# Reshaping a minibinder against DinB

The target is the damage-inducible protein DinB from Bacteroidota, possibly just one domain of it.

Target sequence: MSPPVGENAYFQHVCQPVFNSAPFMDITIVIRQYAEYDRWASTRIADRLAREPDGLLDTPLQSSFPSLRATLMHVRNAHAAWFQRMSGIPQQWPAEPSDELGTFLKHVNVMCGYATTLPLEALMGDATYTDLKGNAHTTPRWQPLMHCFNHGSYHRGQIVSMMRQLGLDDIPATDLVVYQRLLKKGGA

Starting design: MRRKSREERDREDDESFEKQIRALEKVIKKNKTKKGGGKLPISEKALEAALRAMKDDKAWRRRRRR

Here is the predicted structure of the unmutated complex.
Amino acid sequence: MSPPVGENAYFQHVCQPVFNSAPFMDITIVIRQYAEYDRWASTRIADRLAREPDGLLDTPLQSSFPSLRATLMHVRNAHAAWFQRMSGIPQQWPAEPSDELGTFLKHVNVMCGYATTLPLEALMGDATYTDLKGNAHTTPRWQPLMHCFNHGSYHRGQIVSMMRQLGLDDIPATDLVVYQRLLKKGGA
Amino acid sequence: MRRKSREERDREDDESFEKQIRALEKVIKKNKTKKGGGKLPISEKALEAALRAMKDDKAWRRRRRR
Repeated sequence: MSPPVGENAYFQHVCQPVFNSAPFMDITIVIRQYAEYDRWASTRIADRLAREPDGLLDTPLQSSFPSLRATLMHVRNAHAAWFQRMSGIPQQWPAEPSDELGTFLKHVNVMCGYATTLPLEALMGDATYTDLKGNAHTTPRWQPLMHCFNHGSYHRGQIVSMMRQLGLDDIPATDLVVYQRLLKKGGA
Repeated sequence: MRRKSREERDREDDESFEKQIRALEKVIKKNKTKKGGGKLPISEKALEAALRAMKDDKAWRRRRRR
């Protein structure tokens, strides 16, 4: 004989009153931490690269994009496009005519400011946007935000590999867990 | 036909980003105007935080050029 249909109802009755008495933990904390991590990791990488001659960024390398600059500008443009989609300002690709290194952190900082200030209702609510091909999408806002930061991490792995191929030393650690350990010690 | 100078390129970059700032200011203003006839958008504070980051980065860009 199968279990009674009411087992889910029993769990809901028993669990819900207890949760109201505990500190509320929700996806706002997760998205805020991921956004702050993205800014922290991006800043460490950009600061290290700023110590090098600017022309190093253009050295041809084999990866998804042909140089450090091309990879950084791709991440910049993606950050900007996601902010433009979420904020309702006109989409623009590339994000700016310039490909100067500093424009990378500018758009990282814009997205971080946006994402870390969103309330739970906004994160769980639908975002409707049109992609660069003209296709409409509707999805909970936390999903494209998480994608933006995950996309940044994906390419940051490529950037670190490129820095090693160029023989750079003193490459900063940018693992998420390194950031999380710094937060626990009170240092970021 | 003349190649653009560094100063001309920097000015074009500033104008392009300033358009984005003005577009965001317009979105924020439009949302505030609807306040009396509709609900305040729940993202307004986040848009204002992004706008502050845009404006702060202009000063950061000038330091980088050095």

This 66-residue binder lays two helices against DinB. The first touches the target's I89 and the stretch from Q92 to S98. The second runs along the target helix bearing K106, V110 and Y114, and also meets F83. All structures and binding effects here are predicted by computer, and none is measured. Each candidate is built from the incumbent, the best design so far, and compared with it.

## V27L

Is there room for leucine at V27, a first-helix residue that grazes the target's S87, G88 and I89? The candidate underperforms badly in silico and has no reliable pose. The longer side chain may crowd that turn of the target.

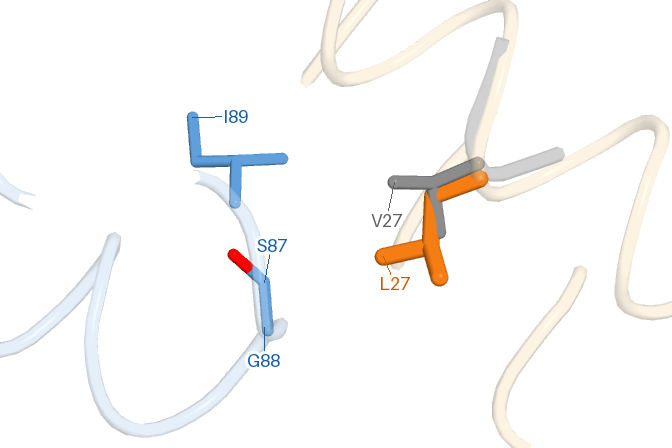
V27L beside the target's S87, G88 and I89, with the old side chain gray, the new one orange and target residues blue. Throughout, dashed lines are the polar contacts of just the one model drawn; the text follows the consensus of the predictions, so the two can differ.

## Q20M

Can methionine replace Q20, which hydrogen-bonds from the first helix to the backbone of the target's A95? By the score it is far inferior, with no convincing placement. Methionine has similar reach but no amide, so the lost hydrogen bond is a likely cause.

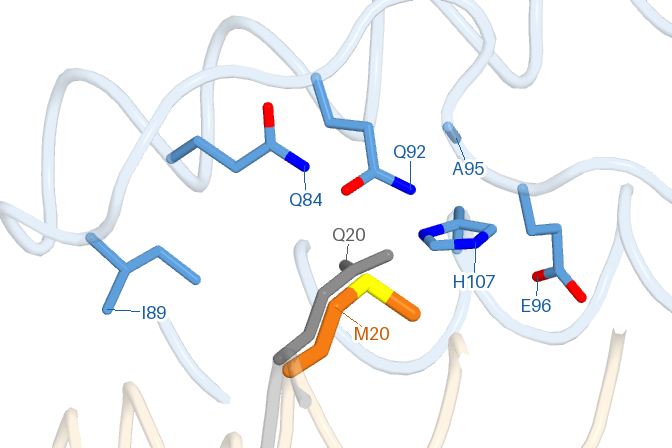
Q20M near the target's Q92, A95 and E96.

## F17Y, A46V and D57F

What if three contact residues grow together? F17 in the first helix and D57 in the second both rest on the target's K106, while the second helix's A46 meets Y114, T117 and L118 of DinB.

The combination underperforms heavily in silico, and its position is uncertain. Crowding is plausible, but no single change can be blamed.

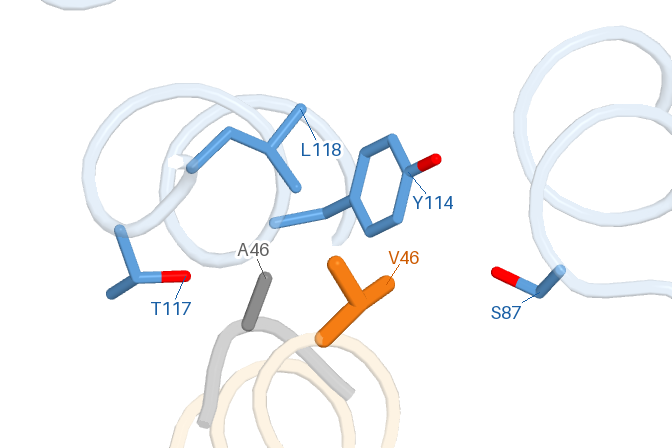
A46V with the target's Y114, T117 and L118.

## A50I

Would isoleucine suit position 50, where alanine on the second helix packs against the target's F83 and Y114? The result is far inferior by the score, without a dependable pose. Aromatic rings welcome hydrophobic neighbors, but these probably leave room for little more than a methyl group.

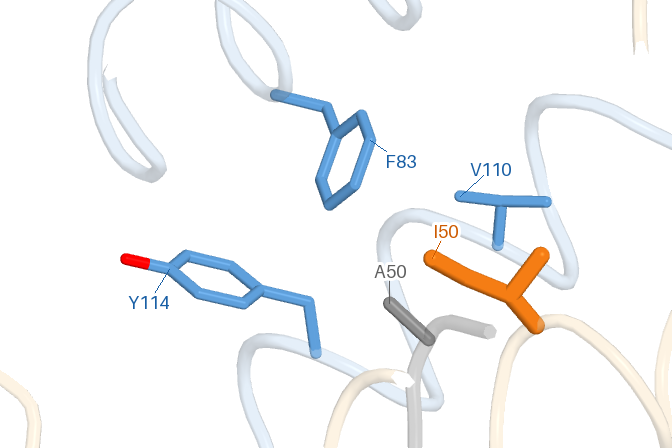
A50I among the target's F83, V110 and Y114.

## A23S, A46M and M54P

How does the binder take changes to both helices? A23 in the first touches the target's I89. In the second, A46 lies against DinB's Y114, T117 and L118, and M54 against its F83 and V110.

This candidate underperforms sharply in silico and finds no trustworthy fit. Proline in mid-helix is a natural suspect because it breaks backbone hydrogen bonding, though the other changes may contribute.

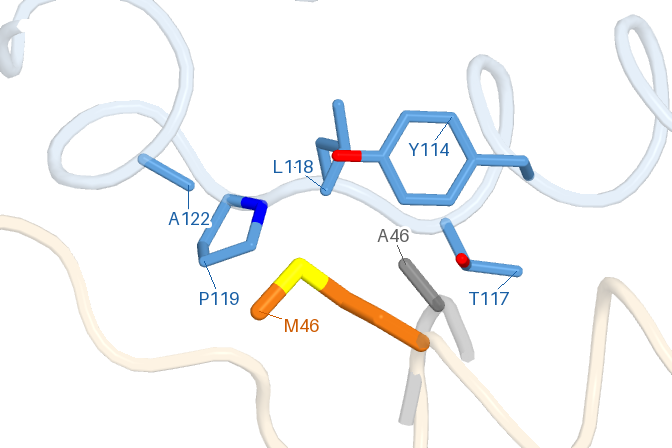
A46M near the target's Y114, T117 and L118.

## A49G

What does the methyl group of A49 contribute, packed between the second helix and the target's G113 and T117? Without it, the candidate outperforms the incumbent in silico and takes its place.

G49 only brushes the target's G113, Y114 and T117. The binder's A53 loses its packing on V110 of DinB, but R6 gains contact with the target's E100, and R9 packs on S98 and forms a salt bridge with E100. Removing the methyl may let the binder settle differently, bringing those arginines into play.

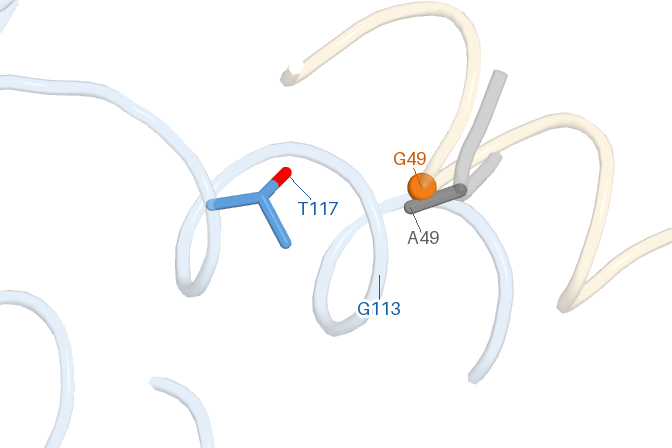
A49G opposite the target's G113 and T117.

## F17Y

With G49 in place, can F17 take a hydroxyl where its ring packs on the target's K106, H107 and V110? The score rates this candidate far inferior, and no clear pose emerges. In this arrangement, the polar tip may have no comfortable place to sit.

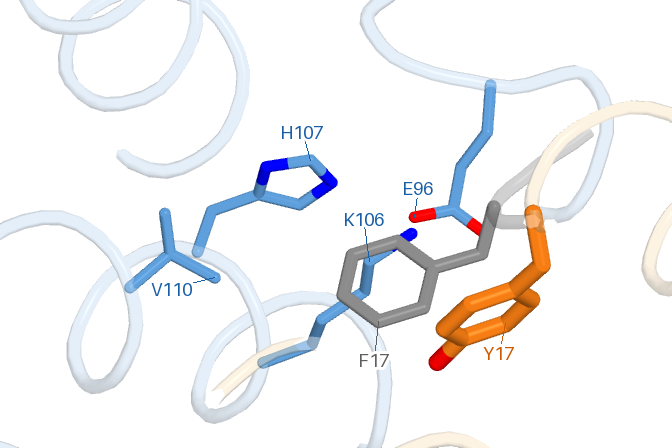
F17Y with the target's E96, K106, H107 and V110.

## R9Y, V27L and A50S

What comes of changing three well-separated positions? The first helix's R9 touches the target's S98 and pairs with E100, V27 skims its S87 to I89, and A50 sits on its F83 and Y114.

In silico the trio underperforms by a wide margin, with no reliable placement. Tyrosine gives up a charge, serine puts a hydroxyl against aromatic rings, and V27L has already done poorly alone. Their shares cannot be separated.

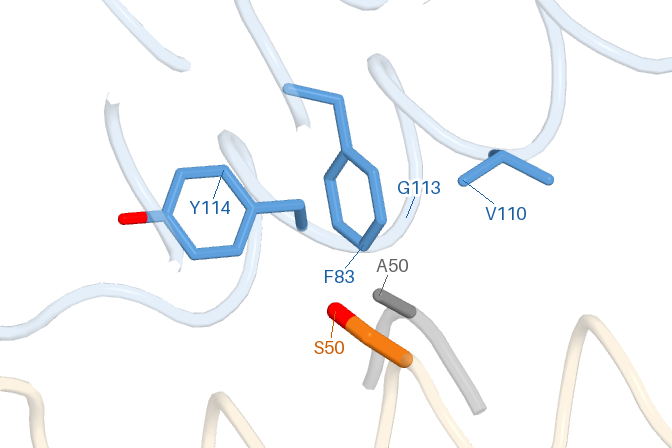
A50S near the target's F83, V110 and Y114.

## R9H

Can histidine stand in for R9, which packs on the target's S98 and makes a salt bridge to E100? It proves far inferior by the score.

H9 still touches the target's S98, but the salt bridge is gone. The binder's R6 also loses its hold on E100, and D13 its packing on S98. Shorter and mostly uncharged, histidine probably cannot secure this end of the helix in the current pose.

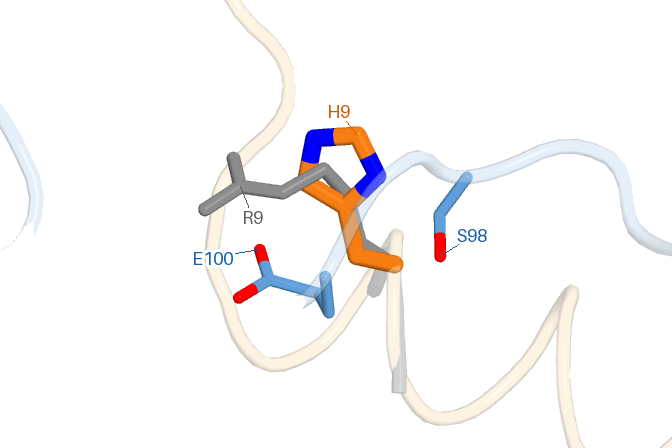
R9H beside the target's S98 and E100.

## Q20A

What happens when Q20, hydrogen-bonded to the backbone of the target's A95, is trimmed to alanine? The candidate underperforms severely in silico and cannot be placed with confidence. Both a long and a short nonpolar replacement have now fared poorly, which suggests that the amide matters.

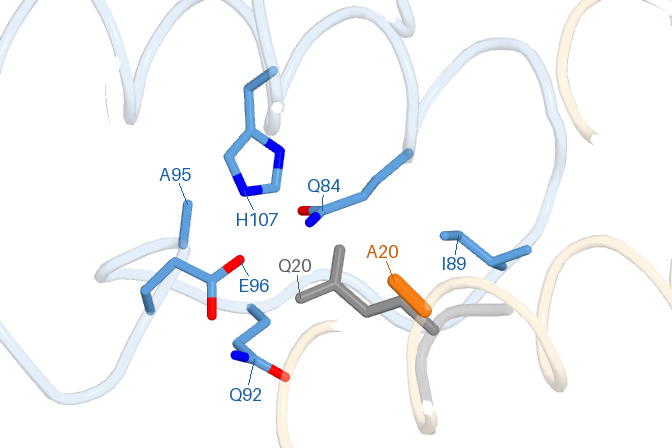
Q20A, laid onto the earlier design's pose, near the target's Q92, A95 and E96.

## P41V

Does it matter if P41, a binder loop residue with no steady target contact, becomes valine? The two designs are about level by the score, so the incumbent stays. V41 makes a backbone hydrogen bond to the target's R141, but this peripheral contact brings no evident predicted gain.

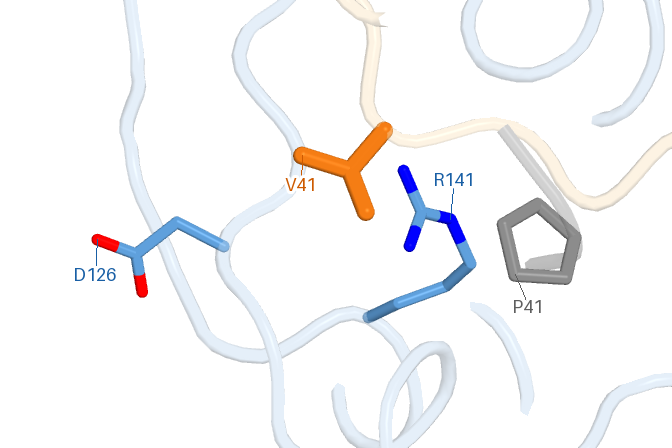
P41V with the target's D126 and R141, the old binder laid onto the new pose.

## F17Y, N31R and A46G

How do two larger residues combine with a smaller one? F17 rests on the target's K106, H107 and V110, N31 in the first helix has no lasting contact, and A46 packs on DinB's Y114 and L118.

The candidate is superior by the score, and all three changes carry forward.

The pose shifts. Y17 packs on the target's K106, R31 hydrogen-bonds to the backbone of S87 and G88, and G46 lightly touches G113, Y114, T117 and L118. The binder's S16 gains hydrogen bonds to DinB's E96 and K106, and Q20 gains one to E96. Meanwhile, R6 lets go of the target's E100 and R9 stops packing on S98.

Glycine may ease the fit between helices while arginine's reach adds an anchor, but neither is tested alone. F17Y did poorly by itself, so its effect seems to depend on its companions.

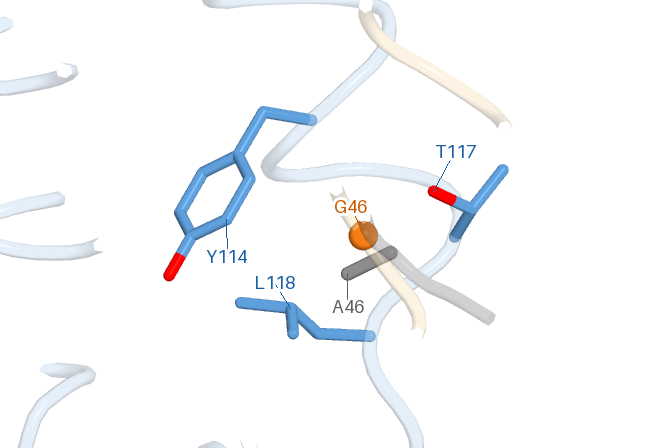
A46G facing the target's Y114, T117 and L118.

## D13V, K45P and M54L

What do three nonpolar replacements do? D13 in the first helix has no steady partner. In the second, K45 grazes the target's T117 and P119, and M54 packs on its V110.

The candidate roughly ties in silico, and the changes are not kept. V13 brushes the target's E100, P45 packs on P119 and makes a backbone hydrogen bond to T117, and L54 touches K106 and V110. Other contacts come and go: the binder's R61 gains a salt bridge to DinB's E100, while W60 leaves its L105. Gains and losses may simply cancel.

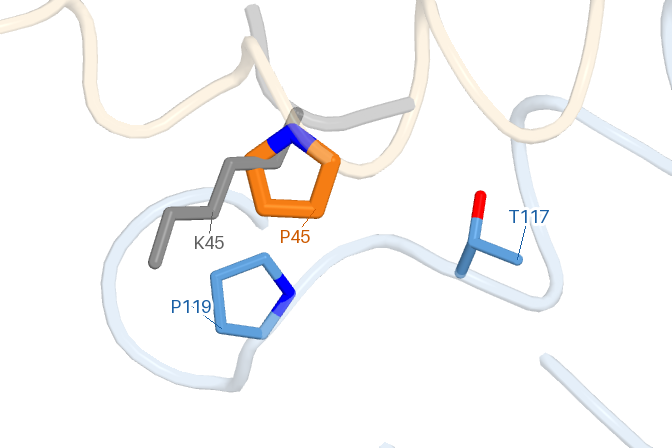
K45P beside the target's T117 and P119.

## Q20A, G46F and A53V

Can the binder trade polar contacts for hydrophobic bulk? Q20 now hydrogen-bonds to the target's E96 and K106. On the second helix, G46 skims DinB's G113, Y114, T117 and L118, and A53 skims its N109, V110 and G113.

The result is far inferior by the score, with no credible pose. Losing the amide and forcing a ring into position 46 are both plausible causes, though neither is isolated here.

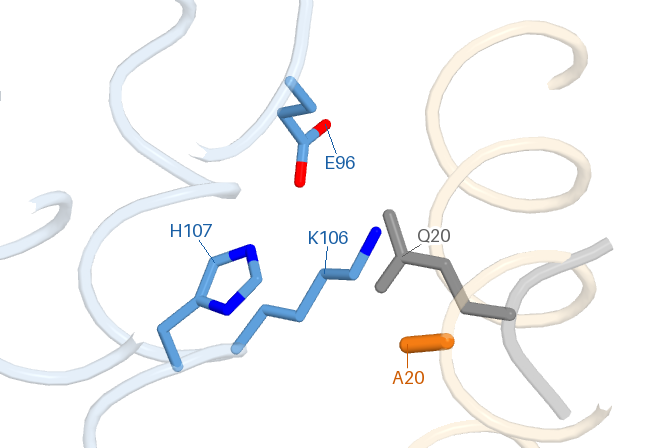
Q20A with the target's E96, K106 and H107.

## I42V, A53I and R64Y

What about changes along the whole second helix? I42 packs on the target's P119 and E121, A53 lightly meets its N109, V110 and G113, and R64 forms a salt bridge with its D47.

This candidate neither outperforms nor underperforms appreciably in silico, so the incumbent remains. The pose moves. V42 has no steady contact, I53 packs on the target's N109 and V110, and Y64 hydrogen-bonds to D47 while nestling among DinB residues that include L101, G102 and L105. However, the binder's S16 and Q20 lose hydrogen bonds to the target's E96, and D10 and D13 approach its like-charged E100, perhaps offsetting the new packing.

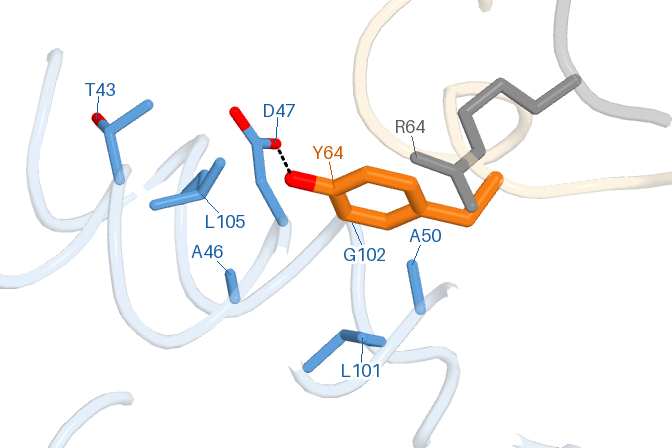
R64Y with the target's D47, L101, G102 and L105, the old binder laid onto the new pose.

## What DinB wants from a binder

The best design carries F17Y, N31R, A46G and A49G. It far outperforms the start in silico, and its interface is predicted with confidence.

Final design: MRRKSREERDREDDESYEKQIRALEKVIKKRKTKKGGGKLPISEKGLEGALRAMKDDKAWRRRRRR

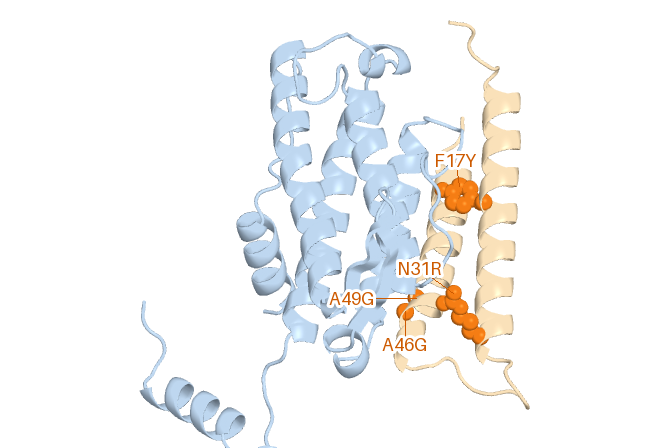
The final complex, with the target pale blue, the binder pale orange and the changed side chains as orange spheres.

On the binder's first helix, the predictions favor hydrogen-bonding side chains: S16 and especially Q20 for the target's E96 and K106, and R31 for the backbone of S87 and G88. An aromatic residue at 17 rests on DinB's K106, with tyrosine favored only alongside R31 and G46.

On the second helix, they favor glycine at 46 and 49, facing the target's G113 to L118, and alanine at 50, against its F83 and Y114. Hydrophobic I42, L47, M54 and W60 cover DinB's P119, F83, V110 and L105, respectively. The binder's D57, R61 and R64 add polar links to the target's N109, G102 backbone and D47.

The predictions argue against nonpolar replacements for Q20, leucine at 27 and isoleucine at 50. Bulk at 46 and proline at 54 also look risky, though both appear only in combinations.